Substitutions in a minibinder against a gamma carbonic anhydrase family protein

The target was a gamma carbonic anhydrase family protein from Bacteroidales.

Target sequence: MIKKLQGIEPKIGKNCFIAETAAVIGKVEMGEGCSIWYSAVLRGDVNNIRLGNRVNVQDCSCLHTSLGDCDIRIGDDVTIGHNACVHGAHIENHVLIGMGATVLDGVHIASDSVVAAGALVLGNTEIGPGELWGGCPAKFIKKLSPEAIDRIITQGLLHYDYWRDEYLKEK

Starting binder sequence: GAAYLKLPDDWDVYLYEEGDFYVLVLEKGDDSITFVFPKSMGIPNFDFDDPDALTEEIFDNILAAIM

Predicted structure:
Amino acid sequence: MIKKLQGIEPKIGKNCFIAETAAVIGKVEMGEGCSIWYSAVLRGDVNNIRLGNRVNVQDCSCLHTSLGDCDIRIGDDVTIGHNACVHGAHIENHVLIGMGATVLDGVHIASDSVVAAGALVLGNTEIGPGELWGGCPAKFIKKLSPEAIDRIITQGLLHYDYWRDEYLKEK
Amino acid sequence: GAAYLKLPDDWDVYLYEEGDFYVLVLEKGDDSITFVFPKSMGIPNFDFDDPDALTEEIFDNILAAIM
Repeated sequence: MIKKLQGIEPKIGKNCFIAETAAVIGKVEMGEGCSIWYSAVLRGDVNNIRLGNRVNVQDCSCLHTSLGDCDIRIGDDVTIGHNACVHGAHIENHVLIGMGATVLDGVHIASDSVVAAGALVLGNTEIGPGELWGGCPAKFIKKLSPEAIDRIITQGLLHYDYWRDEYLKEK
Repeated sequence: GAAYLKLPDDWDVYLYEEGDFYVLVLEKGDDSITFVFPKSMGIPNFDFDDPDALTEEIFDNILAAIM
């Protein structure tokens, strides 16, 4: 479902897949090749939600915002894992938010970084480039090697690029 | 079986079996992080017969599989 709100309709780039049970509402912009999966909710009412290219927002995930500098900004090549909550955060490029993770207002996540499954990233946390964080509350675990970045982040992105295109064929 | 790995930033990593599951525990001081995943998922290139076989590469492979 794509919903216009207060005269503002979501802007969706080319080759995006939006599942029939997903909700994309109001002040949402996304680039090309994004995929929004089943029962995911992007609610752009309080503030803006902006995604770059090839962002996959997996099943049952929720993106929402707060007033102030708590809009959502997500760059290119980002995975938001199943049942994740991203609230008022800024995420650069080539990032994995693990399934079941919660990312709170004012968080900034630099490129090539991973938030482990189930993690709670507290408000205003700064995650540097190429870092693995996990736990509740999330803590820095280690720097990621190029091989780990490829296996953890890149392969998942390619997997979703493939399934995005397969689901688009069925429409 | 059980295996151990020390990560560069002083995290102690333990991997052991609990019934039909693997349990991966990370400890640093008073902090603890635990992942539980089914044995049916497997751990490529790993065997509890060699407890030194838990490497940073295998740790990264486990993370990739459970994300």

All structures and binding effects described here were predicted by computation, and none was measured.

1. The first candidate made the binder substitutions Trp11Tyr and Met67Leu. Trp11, in strand 2, had hydrogen-bonded to the backbone of target Phe140 and rested on Ile141, while the terminal Met67 lay against target Leu96, Val114, Ala116 and Ala117. Computed binding went down sharply, and the starting design remained the current lead. No reliable bound structure emerged. The smaller ring or the branched leucine may have fitted these nonpolar surfaces poorly.

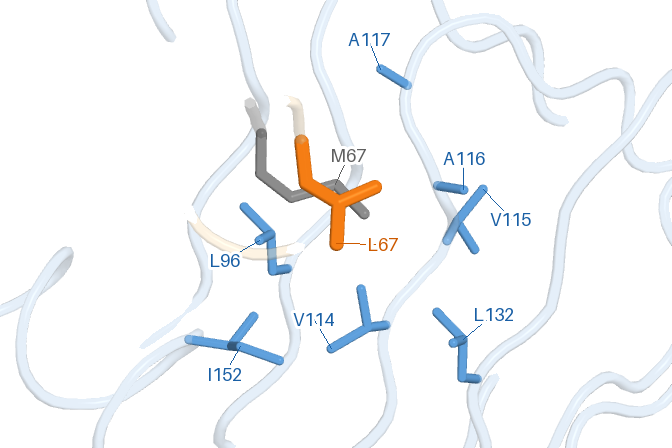
Met67Leu near target Leu96, Val114, Ala116 and Ala117, with the old side chain in gray, the new one in orange and target residues in blue. These views use one predicted model apiece and draw its polar contacts as dashes; the text counts only contacts that most of the models share.

2. Asp9Pro, Ile33Met and Glu57Arg were tried together. Loop residue Asp9 had touched target Phe140, Ile33 in strand 4 had covered target Gly134, Gly135 and Ile141, and Glu57 in the helix had formed a salt bridge with target Arg151. The result was a large drop in computed binding. The candidate could not be placed with confidence. An arginine facing target Arg151 would plausibly be repelled, though the other substitutions may also have contributed.

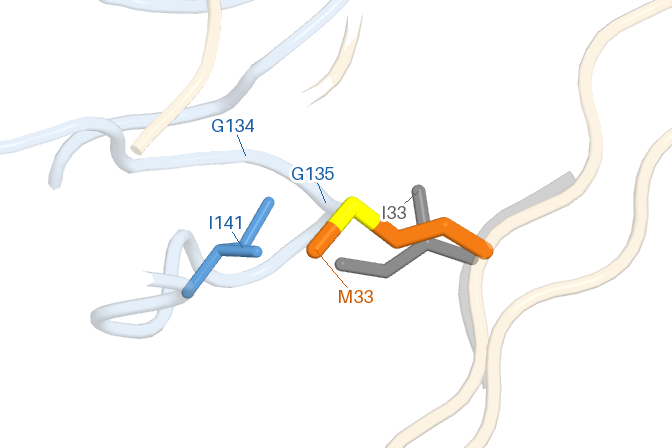
Ile33Met, overlaid on the earlier design's pose, with target Gly134, Gly135 and Ile141.

3. Phe35Val replaced a strand 4 ring that sat on target Ala116, and Glu57Tyr replaced the acid paired with target Arg151. Computed binding fell far below that of the current lead. The binding geometry was left uncertain. Valine may have been too short to reach the target, and tyrosine had no charge with which to keep the salt bridge.

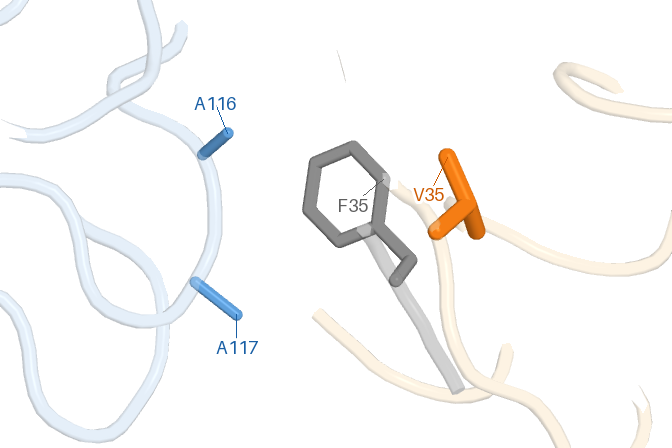
Phe35Val, overlaid on the earlier design's pose, with target Ala116 and Ala117.

4. Glu56Asp and Ile66Val each shortened a side chain of the binder helix. Glu56 had lain against target Lys142 in a salt bridge, whereas Ile66 only grazed target Met99 and Ala117. Computed binding went down. Val66 kept the same marginal contacts, but Asp56 had no stable partner, and binder Asp31 lost touch with target Lys139. The likeliest explanation was that the shorter acid could not reach target Lys142, although it was not tested alone.

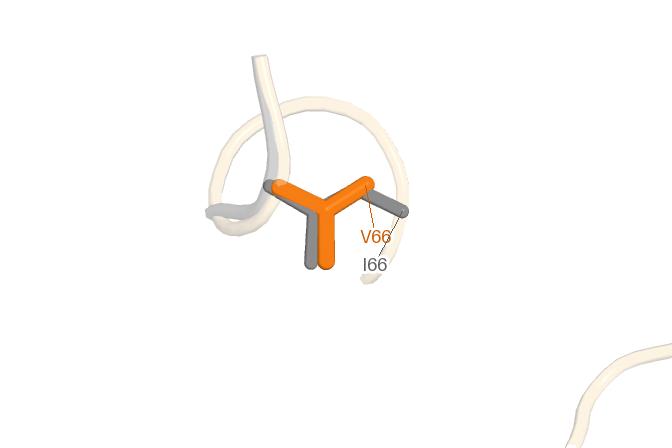
Ile66Val, with no target residue near enough to be drawn.

5. The next candidate carried two loop substitutions, Asp9Glu and Met41Ile. Asp9 had touched only target Phe140, and Met41 had made no lasting contact. Computed binding went up, and this candidate became the current lead. Glu9 lay along target Phe140, Ile141 and Lys142 and hydrogen-bonded to the backbone of Lys143, while binder Trp11 gained a contact with target Lys139. Because Ile41 stayed out of the interface, the gain probably came from glutamate's longer reach along the target strand.

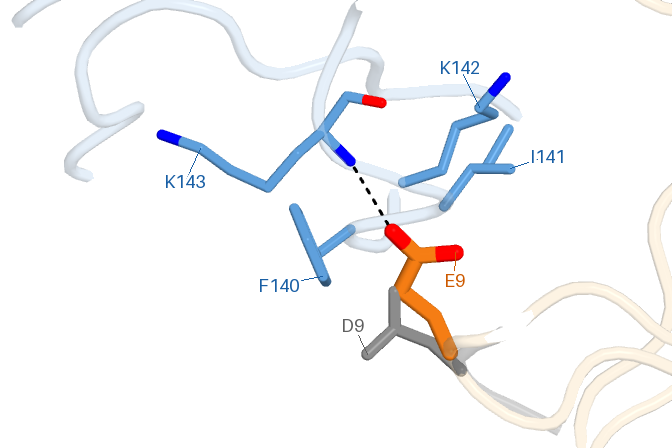
Asp9Glu beside target Phe140, Ile141, Lys142 and Lys143.

6. Glu9Asp was combined with Ile33Leu and Phe35Tyr. Glu9 had spanned target Phe140 to Lys143, Ile33 had met target Gly134, Gly135 and Ile141, and Phe35 had met target Ala116. Computed binding stayed about level, so the current lead was kept. Asp9 retained only target Phe140, Leu33 lost target Ile141, and binder Trp11 lost both its contact with target Lys139 and a hydrogen bond to the Ile141 backbone. However, Tyr35 hydrogen-bonded to the backbone of target Ala117, and binder Leu63 and Met67 picked up target Ile152 and Ala117, respectively. These gains and losses may have cancelled.

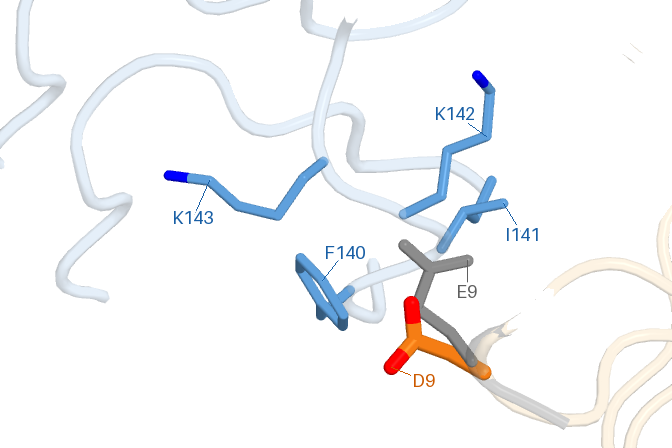
Glu9Asp beside target Phe140, Ile141, Lys142 and Lys143.

7. This candidate introduced Asp31Lys, Ile33Gln and Phe59Gln. In strand 4, Asp31 had touched target Lys139 and Ile33 had covered target Gly134, Gly135 and Ile141; in the helix, Phe59 had leaned on target Lys142. Computed binding dropped steeply. There was no dependable pose to inspect, but placing a lysine near a target lysine and making two nonpolar contact residues polar could each have been costly.

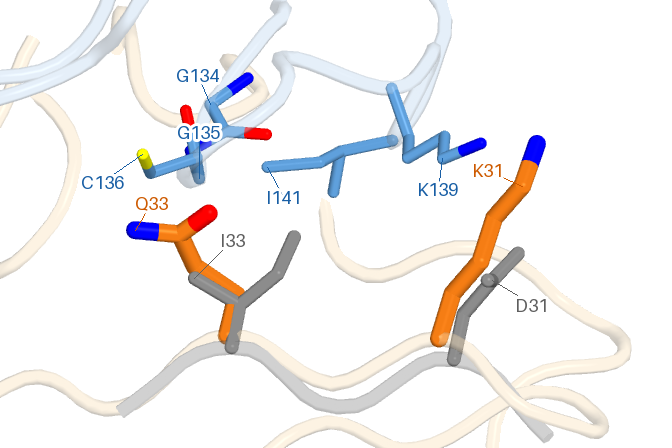
Ile33Gln and Asp31Lys, overlaid on the earlier design's pose, with target Gly134, Gly135, Lys139 and Ile141.

8. Tyr4His in strand 1, Pro8Glu in the following loop and Asn61Met in the helix came next. Of the old residues, only Asn61 had engaged the target, touching Arg151 and hydrogen-bonding to it. Computed binding rose, and all three substitutions passed into the current lead. Met61 lay against target Arg151 without the hydrogen bond, and binder Glu57 regained its salt bridge to that arginine. Methionine may have suited the arginine's hydrocarbon stem while leaving its charged tip to the acid, though indirect effects of His4 or Glu8 could not be excluded.

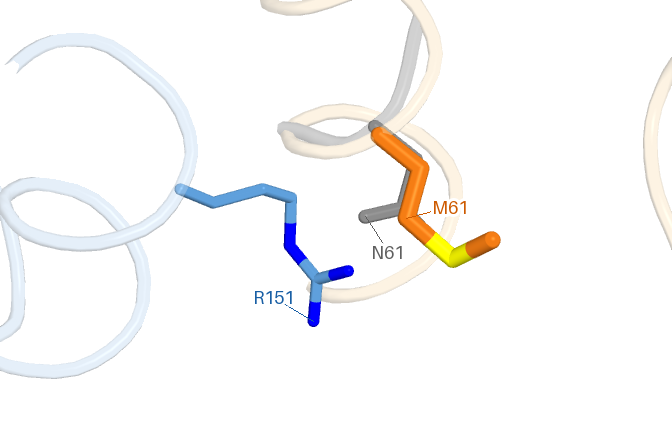
Asn61Met next to target Arg151.

9. Leu26Phe, Phe35Leu and Glu56Pro altered three contact positions. Leu26 in strand 3 had rested on target Ile141, Phe35 on target Ala116, and Glu56 had paired with target Lys142. Computed binding went down by a wide margin. No trustworthy complex was predicted. Proline removed the charge and may have distorted the helix, and the two changes in size may have spoiled the fit of the binder's sheet.

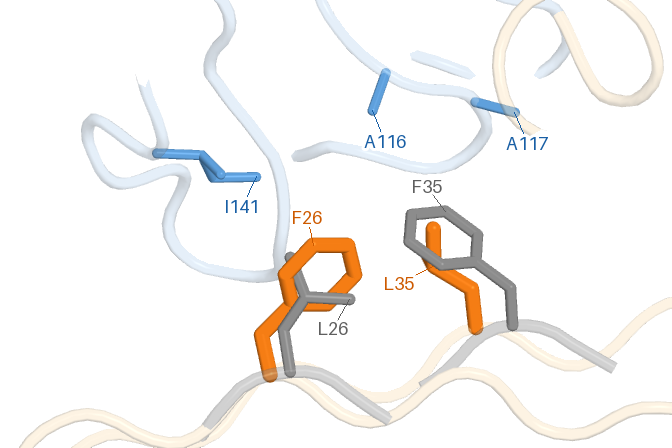
Leu26Phe and Phe35Leu with target Ala116, Ala117 and Ile141.

10. Ser32Arg in strand 4 was joined by the loop substitutions Phe48Pro and Asp52Asn. None of the old residues had held a steady target contact. Computed binding was essentially unchanged, and the candidate was set aside. The new residues also stayed clear of the target, which probably explained the tolerance.

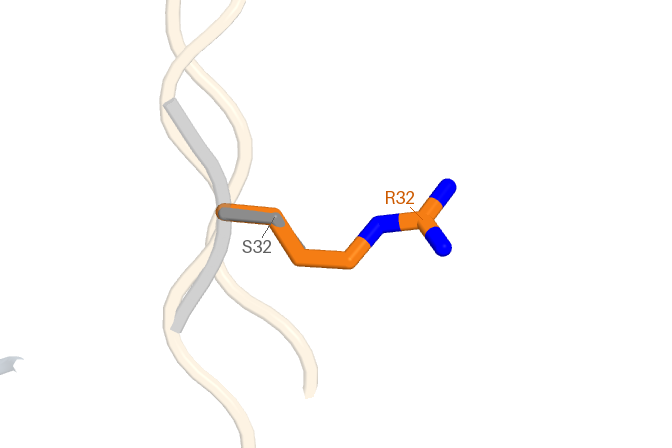
Ser32Arg, with no target residue close enough to show.

11. Phe35Met was paired with Ala64Arg. Phe35 had contacted target Ala116, and Ala64 in the binder helix had sat against target Arg151 and Ile152. A large fall in computed binding followed. The candidate had no well-defined position on the target. Arginine was probably too bulky for the alanine's space and brought like charges together, although loss of the ring at position 35 may also have mattered.

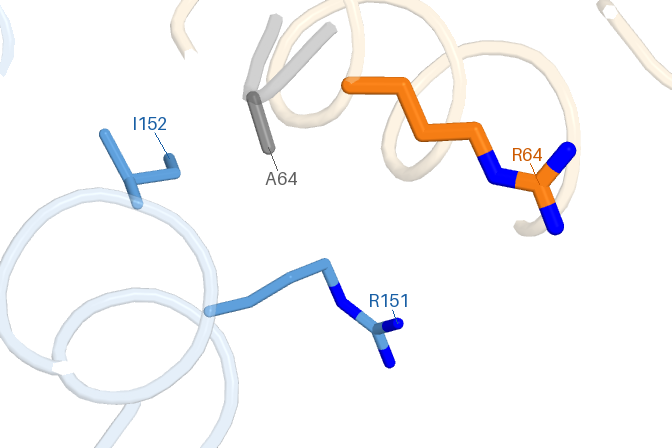
Ala64Arg, overlaid on the earlier design's pose, with target Arg151 and Ile152.

12. The substitutions here were Glu56Tyr, Asp60Leu and Met67Val. Both helix acids had formed salt bridges with target Lys142, and Asp60 also touched target Ala148. Met67 had covered target Leu96, Val114 and Ala116 and shared a backbone hydrogen bond with target Met99. Computed binding went far down. The predicted arrangement was unreliable, but target Lys142 had been stripped of both acidic partners, and valine probably could not span the patch that methionine had covered.

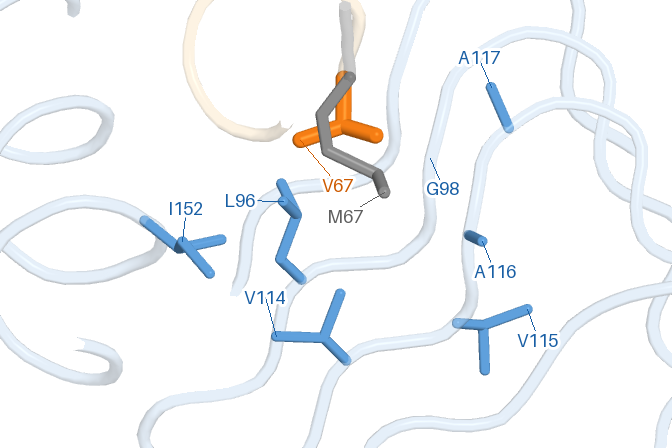
Met67Val near target Leu96, Val114, Ala116 and Ala117.

13. Gly42Pro and Ala53Asp changed two binder loop residues that had no persistent contact with the target. Computed binding held about steady, and the current lead stayed in place. Neither new residue engaged the target, suggesting that these positions could absorb added rigidity and charge.

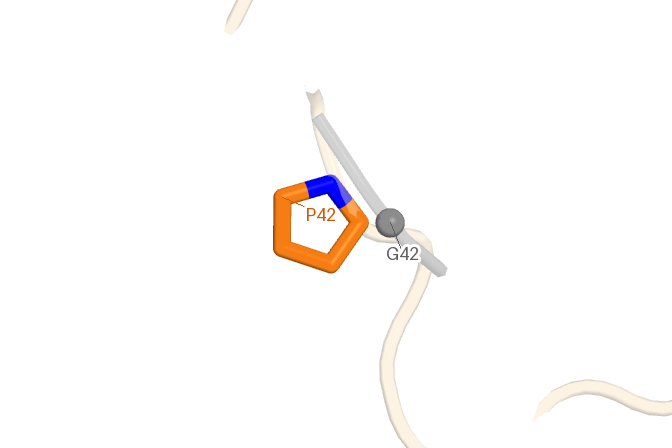
Gly42Pro, with no target residue within drawing distance.

14. Phe35Leu, Phe59Leu and Asp60Glu were made together. Phe35 had touched target Ala116, Phe59 had touched target Lys142, and Asp60 had paired with that lysine while contacting target Ala148. Computed binding decreased greatly. Leu35 only brushed target Ala117, Leu59 had no stable contact, and binder Glu56 no longer packed against target Lys142. Glu60 kept the old contacts and added a salt bridge to target Arg151, and binder Trp11 gained packing against target Phe140. These additions apparently could not make up for the two lost rings.

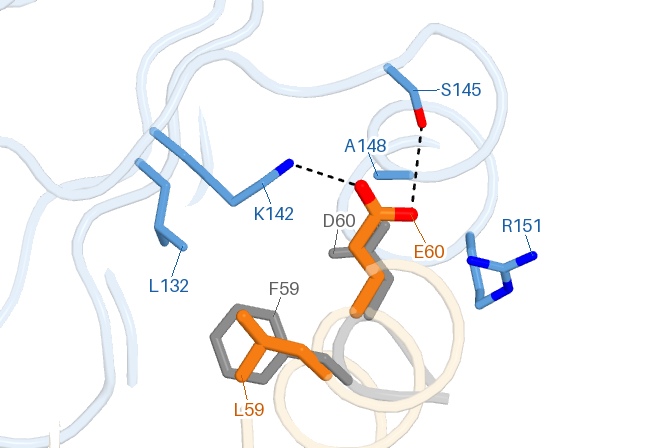
Asp60Glu and Phe59Leu with target Leu132, Lys142, Ala148 and Arg151.

15. Glu9Ala replaced the loop residue running along target Phe140 to Lys143, and Glu57Asp replaced a salt-bridge partner of target Arg151. Relative to the current lead, computed binding went down. Asp57 kept the salt bridge and binder Phe59 gained target Leu132, but Ala9 reached only target Phe140, and binder Trp11 lost its hydrogen bond to the target Ile141 backbone. This pointed to position 9, where similar losses in candidate 6 may have been offset by gains elsewhere.

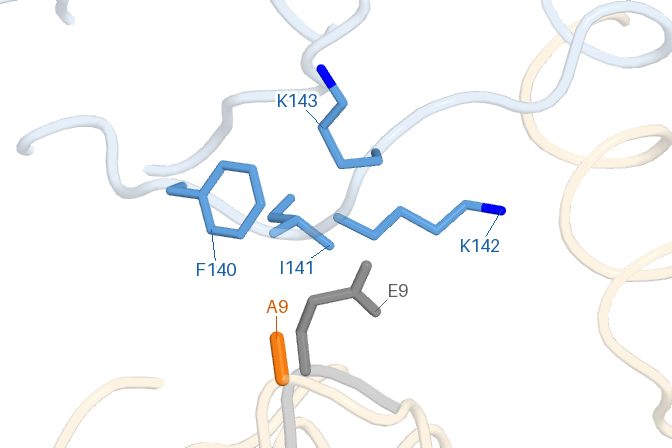
Glu9Ala beside target Phe140, Ile141, Lys142 and Lys143.

16. Phe21Asn and Val25Glu in strand 3, with Ile58Lys in the helix, made polar three residues that had no regular target contact. There was no appreciable change in computed binding, and the substitutions were not kept. The new side chains likewise stayed off the target, the probable reason for the neutral result, although binder Phe59 gained a contact with target Leu132.

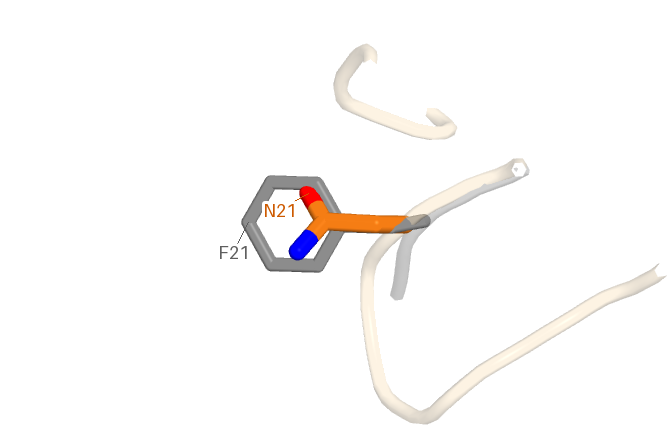
Phe21Asn, with no target residue near enough to appear.

17. Glu9Gly, Met61Leu and Met67Tyr formed the next candidate. Glu9 had contacted target Phe140 to Lys143, Met61 had lain on target Arg151, and Met67 had met target Leu96, Val114, Ala116 and the Met99 backbone. Computed binding fell heavily. Leu61 still touched target Arg151, and Tyr67 kept the nonpolar patch while trading the bond to target Met99 for one to the Ala117 backbone. Gly9 had no stable contact, and binder Trp11 again lost its bond to target Ile141. Position 9 was thus a likely contributor, though not an isolated one.

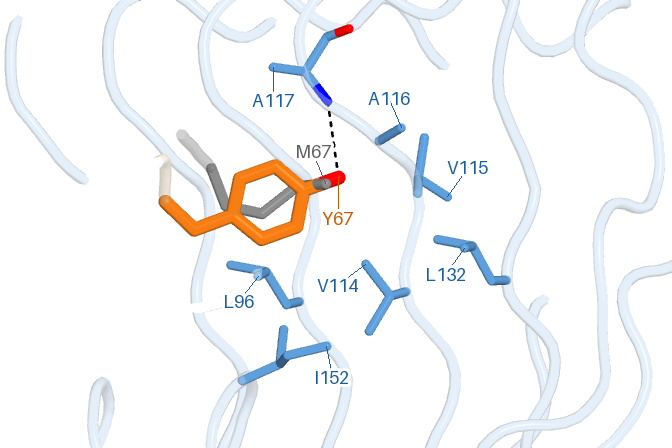
Met67Tyr near target Leu96, Val114, Ala116 and Ala117.

18. Phe21Asn and Ser32Arg were combined at two binder strand positions that had not engaged the target. Computed binding remained about the same, and the current lead was retained. Neither new residue found a steady partner, consistent with candidates 10 and 16.

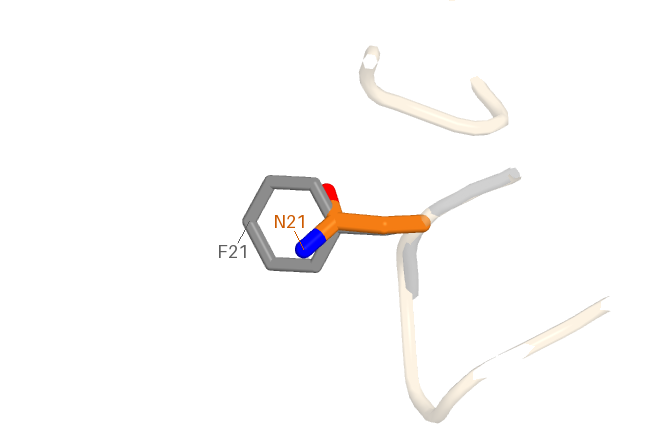
Phe21Asn, with no target residue close enough to be drawn.

The best design overall was candidate 8, which carried Tyr4His, Pro8Glu, Asp9Glu, Met41Ile and Asn61Met. Its computed binding was far above that of the starting design, and its interface was predicted with confidence.

Final binder sequence: GAAHLKLEEDWDVYLYEEGDFYVLVLEKGDDSITFVFPKSIGIPNFDFDDPDALTEEIFDMILAAIM

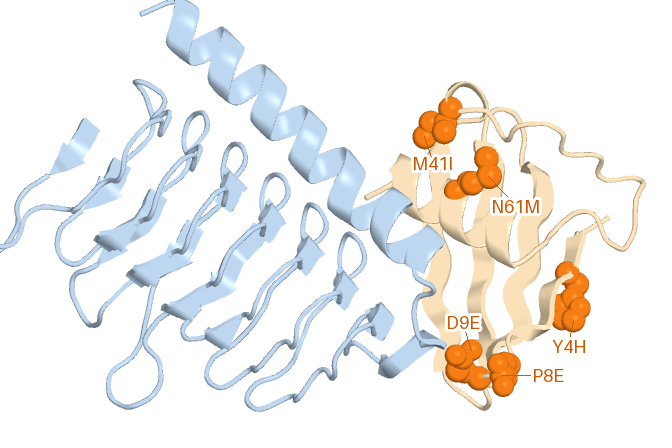
The whole final complex, with the target in pale blue, the binder in pale orange and the side chains that differ from the start as orange spheres.

The predictions favored a binder that engaged the target strand from Lys139 to Lys143 through both its backbone and its side chains. Binder Glu9 and Trp11 supplied the hydrogen bonds, and every shorter residue at position 9 made less contact. Nonpolar binder Leu26 and Ile33 covered target Ile141, while target Lys142 was surrounded by binder Leu7, Phe59 and the acids Glu56 and Asp60. At target Arg151 and Ile152, the favored binder arrangement was an acid at 57, methionine at 61, leucine at 63 and a small residue at 64. The target patch of Leu96, Val114 and Ala116 was best served by binder Met67 and an aromatic ring at 35.

The predictions argued against removing the acids around target Lys142, shortening binder Glu9 or Glu56, losing the rings at binder positions 35 and 59, and placing positive charges opposite target Lys139 or Arg151. Because substitutions always came in groups, these preferences for single positions remained inferences. Candidates that changed only positions outside the interface left computed binding about where it was.